Student: A tyrosine near the end of the target meets side chains from two binder helices at once. The target is eukaryotic translation elongation factor 1 epsilon-1: MAAAAELKLLEKSLGLSKGNKYSAQGERQIPVLQINNGPSLTGLTTIATHLVKQANKEHLLGSTAEEKAMVQQWLEYRVTQVDRHSTKEDAHTLLKDLNSYLEDKVYLTGYNLTLADILLYYGLHRFIVDLTVQEKEKYLNVSRWFCHIQHYPGIRQHLSTVVFVKNRLYATSH

The starting design is a 63-residue minibinder: MSLIEEIIEKFKQLPVGNFFWIYEVYEAEDEEEALDTLRWYFKRYKPYSKDPELVKEIEELLQ

The two are predicted to dock like this:
């Protein structure tokens, strides 16, 4: 998904009624937001953080110092790891690591939805949409998390729904 | 009130601010799938609880 299109999705998920106009810079097409009579904001995570504050939803950036640090870590992960991988083989390495991390968590920072969950959902959608049933079972914790986020009000919007076998997502592990 | 609804109401007393996952319980095909979903979430939310009596009550219902 193009960064400007993703930022438009984020605006709607945050309940912002005014649409911003985004430009792109350089060969990597890095998004830019020109603040009216203000600075230029560059980069997906910088702009997304601004939008969260504009919507008065700063709790999505974390409530404690630890949660805030974890949110920033995951935003960096989105840019440095998720966005740089284009091959199916690279995606499977990323999904394996994420699957292990999510084993004991509801959301990326633990028990609260944050901007990290939203941006990781948008960044991973292109990989998750192409998974087979067997691959969804292999990455069961990612599948559960993704299924949960895609049903969270206002997040998925026009993105395609990824189908999961729900009774497998929560099966008792003994 | 059903067993599932009783468990959900006790879950709402835990110190977590988001219960959106409850829709997943209502979408379960049968009671056992609903209980498995609740057990899964309980295991992850249990470490955040500061109310050991509430935790014990939920555990007994999830049996």
């Amino acid at each position: 998904m193009a960064a400007a299109a993703e930022l438009k999705l984020l605006e709607k998920s945050l309940g912002l009624s005014k649409g911003n106009k985004y430009s792109a810079q350089g060969e990597r097409q890095i998004p830019v937001l020109q603040i009216n009579n203000g600075p230029s904001l560059t980069g997906l995570t910088t702009i997304a953080t601004h939008l969260v504050k504009q919507a008065n939803k700063e709790h999505l950036l974390g409530s404690t110092a630890e949660e805030k640090a974890m949110v920033q870590q995951w935003l960096e992960y989105r840019v440095t790891q998720v966005d740089r991988h284009s091959t199916k083989e690279d995606a499977h390495t990323l999904l394996k690591d994420l699957n292990s991390y999510l084993e004991d968590k509801v959301y990326l920072t633990g028990y609260n939805l944050t901007l990290a969950d939203i941006l990781l959902y948008y960044g991973l959608h292109r990989f998750i949409v192409d998974l087979t049933v067997q691959e969804k079972e292999k990455y069961l914790n990612v599948s559960r998390w993704f299924c949960h986020i895609q049903h969270y009000p206002g997040i998925r919007q026009h993105l395609s729904t990824v189908v999961f076998v729900k009774n497998r997502l929560y099966a008792t592990s003994h | 009130m059903s067993l599932i609804e009783e468990i959900i109401e006790k879950f709402k007393q835990l110190p977590v601010g988001n219960f959106f996952w409850i829709y997943e319980v209502y979408e379960a095909e049968d009671e056992e799938e609903a209980l498995d979903t609740l057990r899964w979430y309980f295991k992850r939310y249990k470490p955040y609880s500061k109310d050991p009596e509430l935790v014990k009550e939920i555990e007994e219902l999830l049996q």

What surrounds that tyrosine?

Tutor: It is the target's Y170, contacted by binder E24 from helix 2 and T37, W40 and Y41 from helix 3. Helix 2 also faces target H148, H151, Y152 and P153, while helix 3 extends past V106 to Y111. Every structure and binding effect here is computed, not measured.

Student: Each step changes binder residues in the running best. F20 lies against target H148, H151, Y152 and P153. What does F20R do?

Tutor: Predicted binding is about the same. Arginine keeps Y152 and P153 but leaves both histidines, and binder Y23 loses its hydrogen bond to H151. The ring seems dispensable here, though the starting design stays.

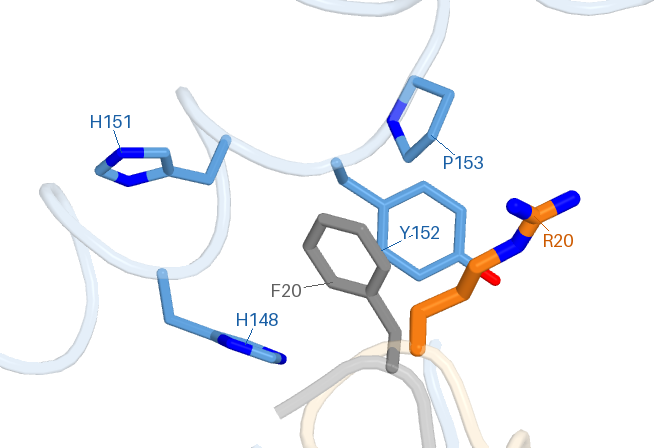
F20R beside H148, H151, Y152 and P153, with the old side chain gray, the new one orange and target residues blue. Each close-up shows one of several predicted models, with close polar atoms joined by dashes; the description keeps to bonds found in a majority of the models.

Student: And the opposite charge at the same spot, F20E?

Tutor: It too is level by the score and is not kept. Glutamate retains Y152 and P153, while binder Y41 loses its hydrogen bond to H148. Charge apparently matters little here.

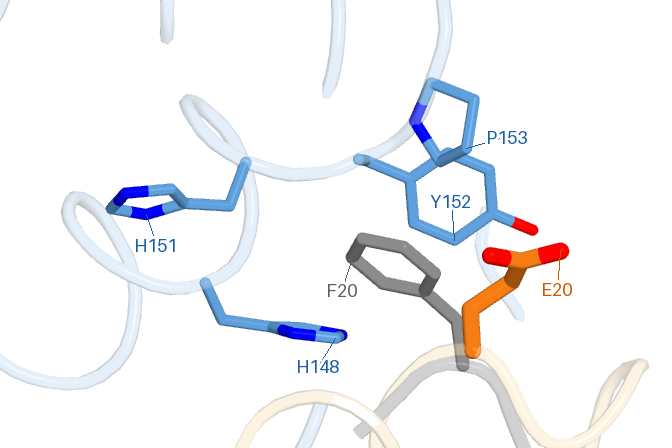
F20E with target H148, H151, Y152 and P153.

Student: E24 and Y41 each hydrogen-bond to target H148 and Y170 and rest against Y170; Y41 also touches V106. What about E24V with Y41T?

Tutor: Predicted binding is weaker, and the model cannot place the binder reliably. Both replacements are probably too short to maintain that network, but their effects cannot be separated.

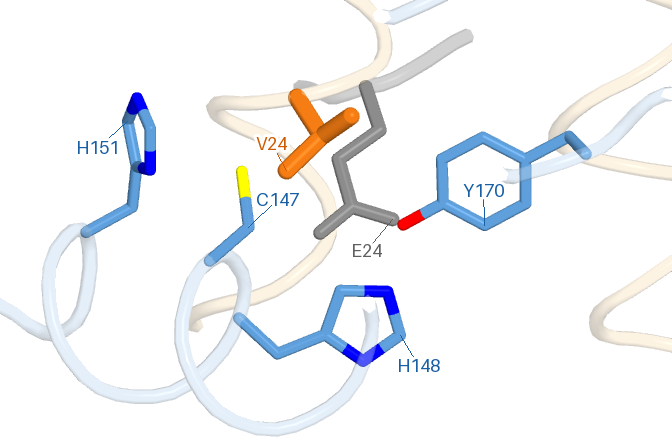
E24V near target C147, H148, H151 and Y170.

Student: E33, in helix 3, touches target N167. How does E33K fare?

Tutor: Predicted binding hardly moves, so E33 stays. Lysine touches N167 too, suggesting a contact indifferent to charge.

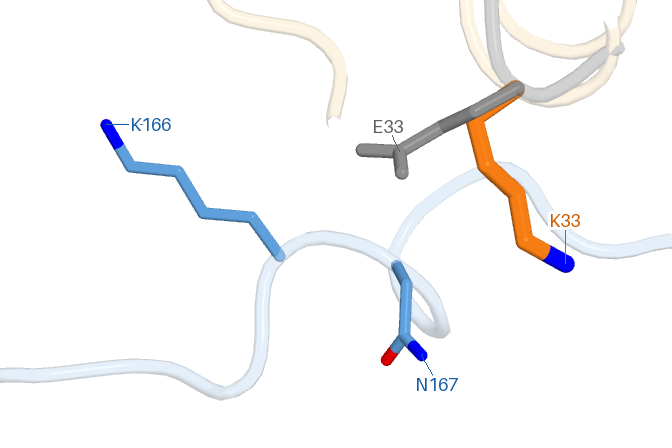
E33K alongside target K166 and N167.

Student: E27, in helix 2, forms a salt bridge with target K166. What happens with E27R?

Tutor: It is predicted to strengthen binding greatly and becomes the running best. Arginine lies against H151 and hydrogen-bonds to it, while Y23 loses its bond there. E24 gains contact with H148 but loses its bond to Y170. Arginine's long arm and flat tip may suit the histidine ring enough to outweigh the nearby positive K166.

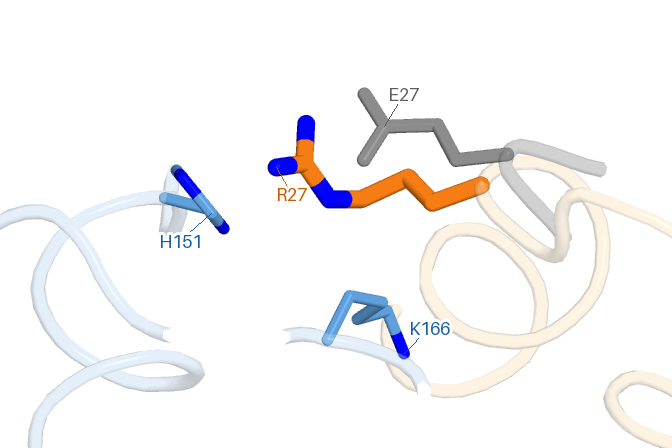
E27R with target H151 and K166.

Student: F20 still touches both histidines, Y152 and P153. What of F20M?

Tutor: That is inferior by the score and is dropped. Methionine keeps only Y152 and P153, and binder R44 and Y45 lose contacts, though N18 and E24 gain hydrogen bonds. Arginine and glutamate also leave the histidines, without penalty, so the cause is unclear.

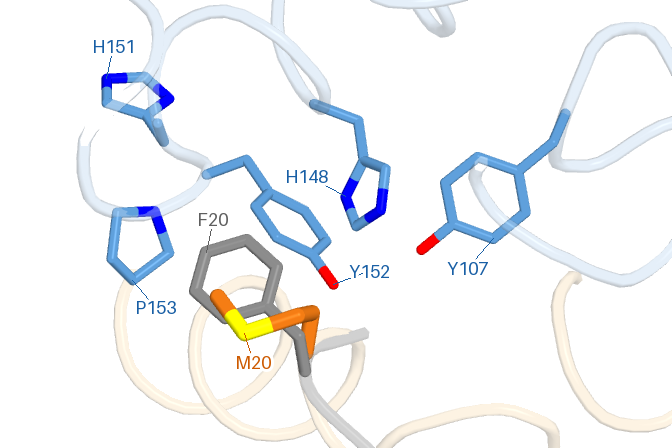
F20M among target Y107, H148, H151, Y152 and P153.

Student: Next comes E33R with D36S. E33 meets target N167, and D36 only grazes Y170, A171 and T172.

Tutor: Predicted binding is much weaker, with no trustworthy placement of the binder. The earlier tolerance of lysine at 33 casts some suspicion on D36S, but neither change is tested alone.

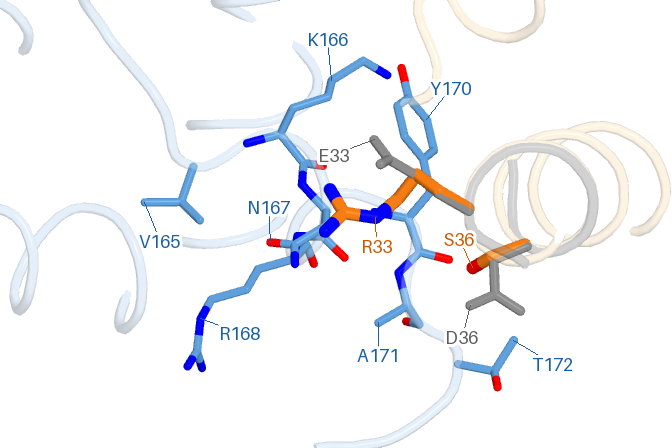
D36S and E33R, overlaid on the earlier design's pose, near target K166, N167, Y170, A171 and T172.

Student: F11, in helix 1, has no lasting contact with the target. What does F11M do?

Tutor: It is predicted to strengthen binding and is carried forward. Methionine makes no consistent contact either. Elsewhere, N18 gains a hydrogen bond to target Y107, while R44 leaves K105 and Y45 loses a bond to Y111's backbone. The contacts don't explain the gain; the binder's own packing may adjust.

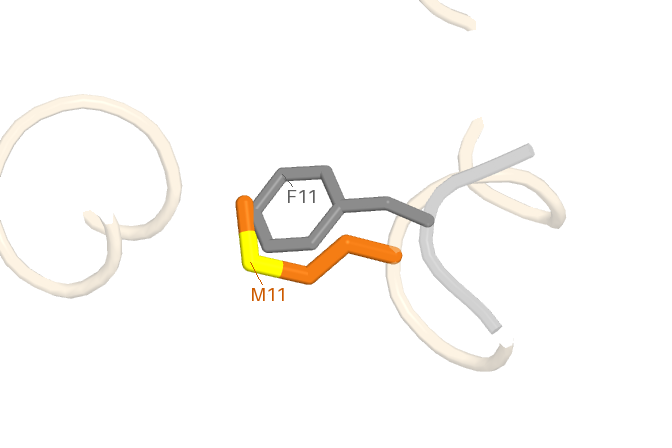
F11M, with no target residue close enough to draw.

Student: Y41 touches target V106 and Y170 and hydrogen-bonds to H148 and Y170. What about Y41I alone?

Tutor: Predicted binding is weaker, so tyrosine stays. Isoleucine holds no stable contact with the target. Like threonine earlier, it lacks the reach of a ring tipped with a hydroxyl, which this position probably needs.

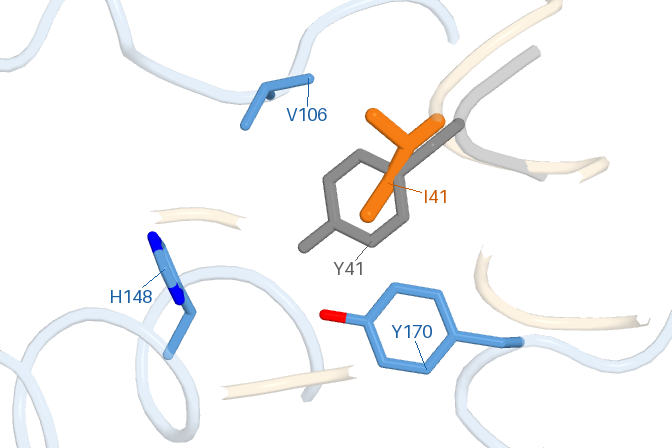
Y41I facing target V106, H148 and Y170.

Student: E24 hydrogen-bonds to target H148 and touches Y170. R44 bonds to E103's backbone, forms a salt bridge with its side chain, and touches D104 and V106, near the positive R144. How do E24Y and R44H fare together?

Tutor: They are far inferior by the score, and the binder's position becomes uncertain. Tyrosine may crowd the histidines, and histidine may fall short of E103; either could be responsible.

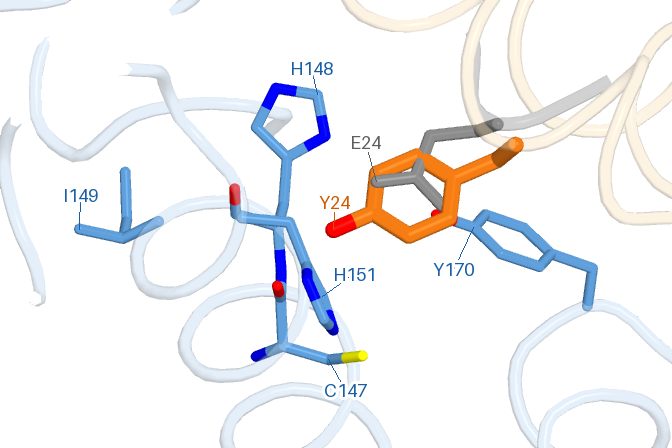
E24Y amid target C147, H148, I149, H151 and Y170.

Student: Loop residue P15 brushes target Y111, and F20 has its original contacts. What about P15F with F20M?

Tutor: Predicted binding is stronger, and both enter the running best. F15 only skims Y111, M20 keeps Y152 and P153, and R44 regains K105. Since F20M alone is unfavorable earlier, replacing proline may help, but the design now also carries M11, so the credit is uncertain.

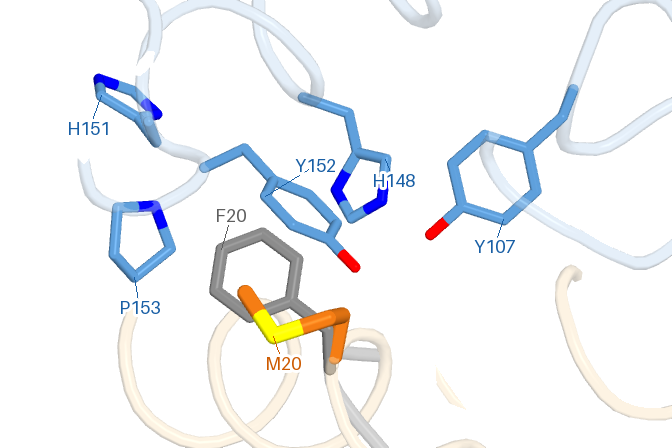
F20M with target Y107, H148, H151, Y152 and P153.

Student: T37 rests against target Y170. What does T37I do?

Tutor: It is predicted to weaken binding sharply. Isoleucine still touches Y170, but binder E24 no longer does. Perhaps the extra bulk, or the missing hydroxyl, disturbs the fit around that ring.

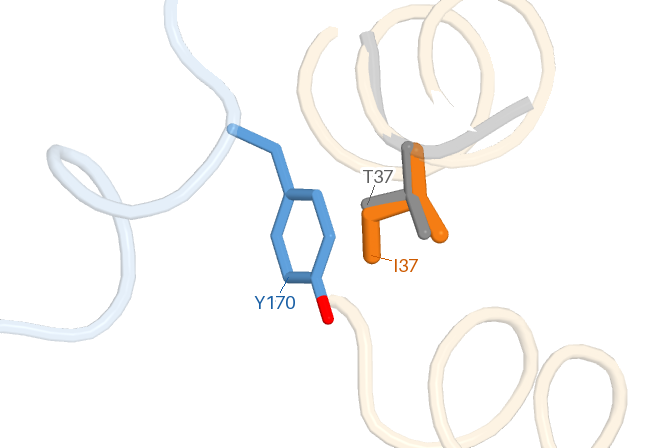
T37I next to target Y170.

Student: R27 lies along target H151 and hydrogen-bonds to it, close to K166. What happens on reversing it, R27E?

Tutor: Predicted binding is much weaker. Glutamate restores the K166 salt bridge and even hydrogen-bonds to H151, yet no longer lies against the ring. M20 gains H151, and E24 loses Y170. Both directions of this swap suggest that covering H151 matters more than pairing charges.

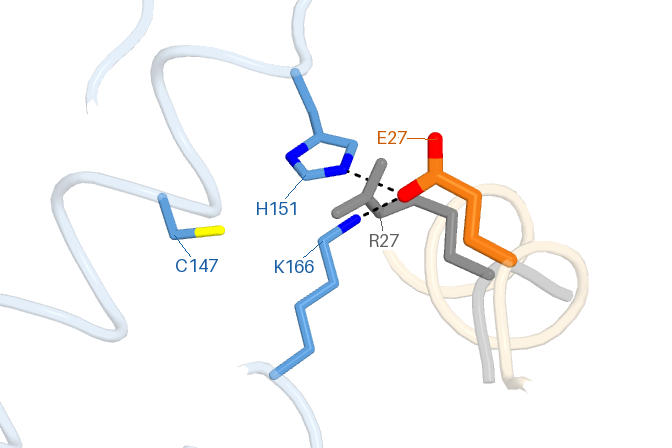
R27E near target C147, H151 and K166.

Student: With R27 still on target H151 and E33 on N167, what about R27I plus E33Y?

Tutor: The pair is inferior by the score. Isoleucine scarcely reaches H151 or K166, and E24 loses H148. Y33 touches K166 and Y170 and hydrogen-bonds to Y170's backbone. Losing arginine plausibly outweighs those additions, though tyrosine's own effect is unknown.

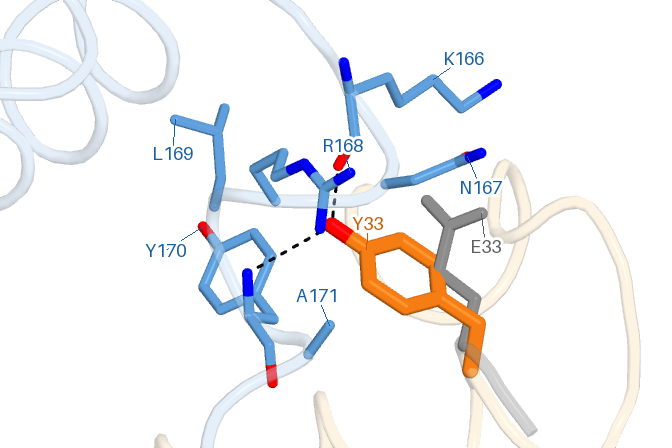
E33Y beside target K166, N167, R168, L169, Y170 and A171.

Student: W40 spans target V106, R144 and Y170, while E24 contacts H148 and Y170. How do E24K and W40H fare?

Tutor: Together they are predicted to weaken binding severely, leaving no dependable model of the complex. Lysine reverses the charge beside H148, and histidine offers less surface than tryptophan. Either might cause the loss.

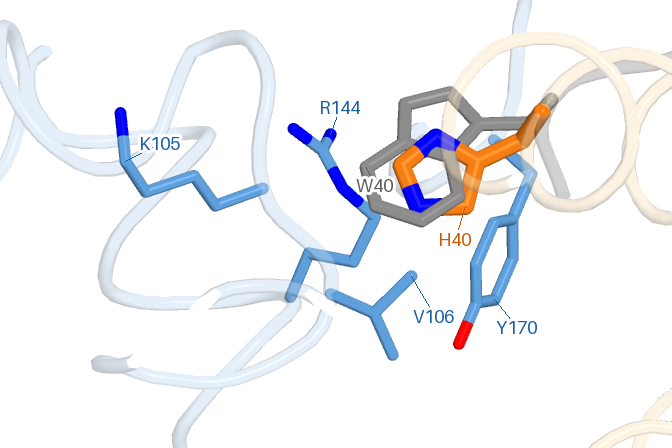
W40H, overlaid on the earlier design's pose, with target K105, V106, R144 and Y170.

Student: F15 makes only glancing contact with target Y111. What does F15A do?

Tutor: It is superior by the score and is kept. Alanine has no persistent target contact, but neighboring V16 now settles against Y111. A small residue may give the loop room to do so.

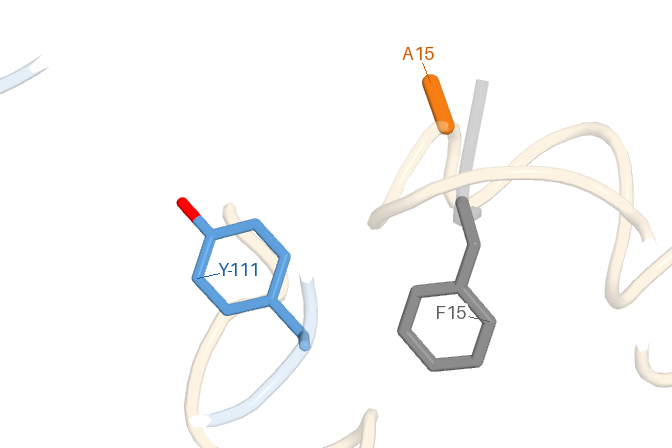
F15A near target Y111.

Student: Loop residue E29 has no regular target contact, and Y45 lies against target V106 and Y111. What about E29D with Y45L?

Tutor: Predicted binding is far weaker. D29 likewise makes no firm contact, and L45 only brushes V106 and Y111. Losing the aromatic ring is the likelier cause, though the changes are not separated.

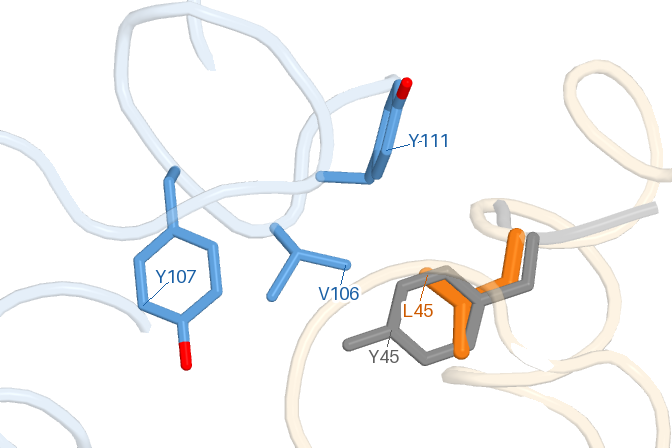
Y45L facing target V106, Y107 and Y111.

Student: Which design is best overall?

Tutor: The one carrying F11M, P15A, F20M and E27R. Its modelled interface is confident, and predicted binding is much stronger than at the start: MSLIEEIIEKMKQLAVGNFMWIYEVYRAEDEEEALDTLRWYFKRYKPYSKDPELVKEIEELLQ

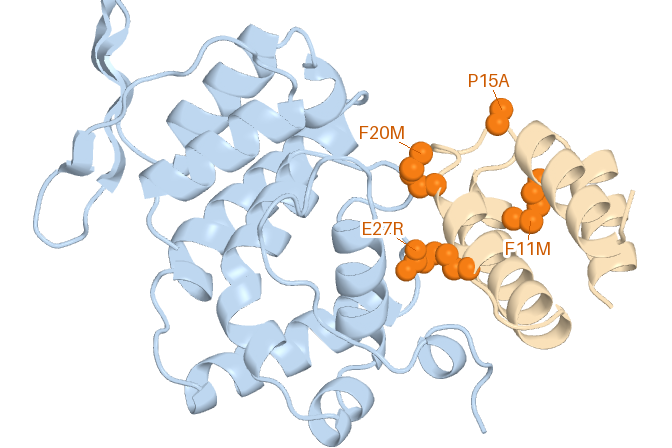
The final complex, with the target pale blue, the binder pale orange and side chains that differ from the start as orange spheres.

Student: So what does this target want from a binder?

Tutor: The predictions favor arginine at binder position 27 against target H151, tyrosine at 41 bridging H148 and Y170, and threonine over isoleucine at 37 beside Y170. They also favor keeping E24 on H148, W40 across V106, R144 and Y170, R44 at E103, and Y45 on V106 and Y111, though that evidence comes from paired changes. Methionine at 11 and alanine at 15 seem to help indirectly, with V16 resting on Y111. Positions 20 and 33 tolerate either charge in the single changes tried, although methionine at 20 gives mixed results. The predictions argue against shrinking the helix 3 aromatics, adding greasy bulk at 37, or trading arginine's contact with H151 for a salt bridge to K166.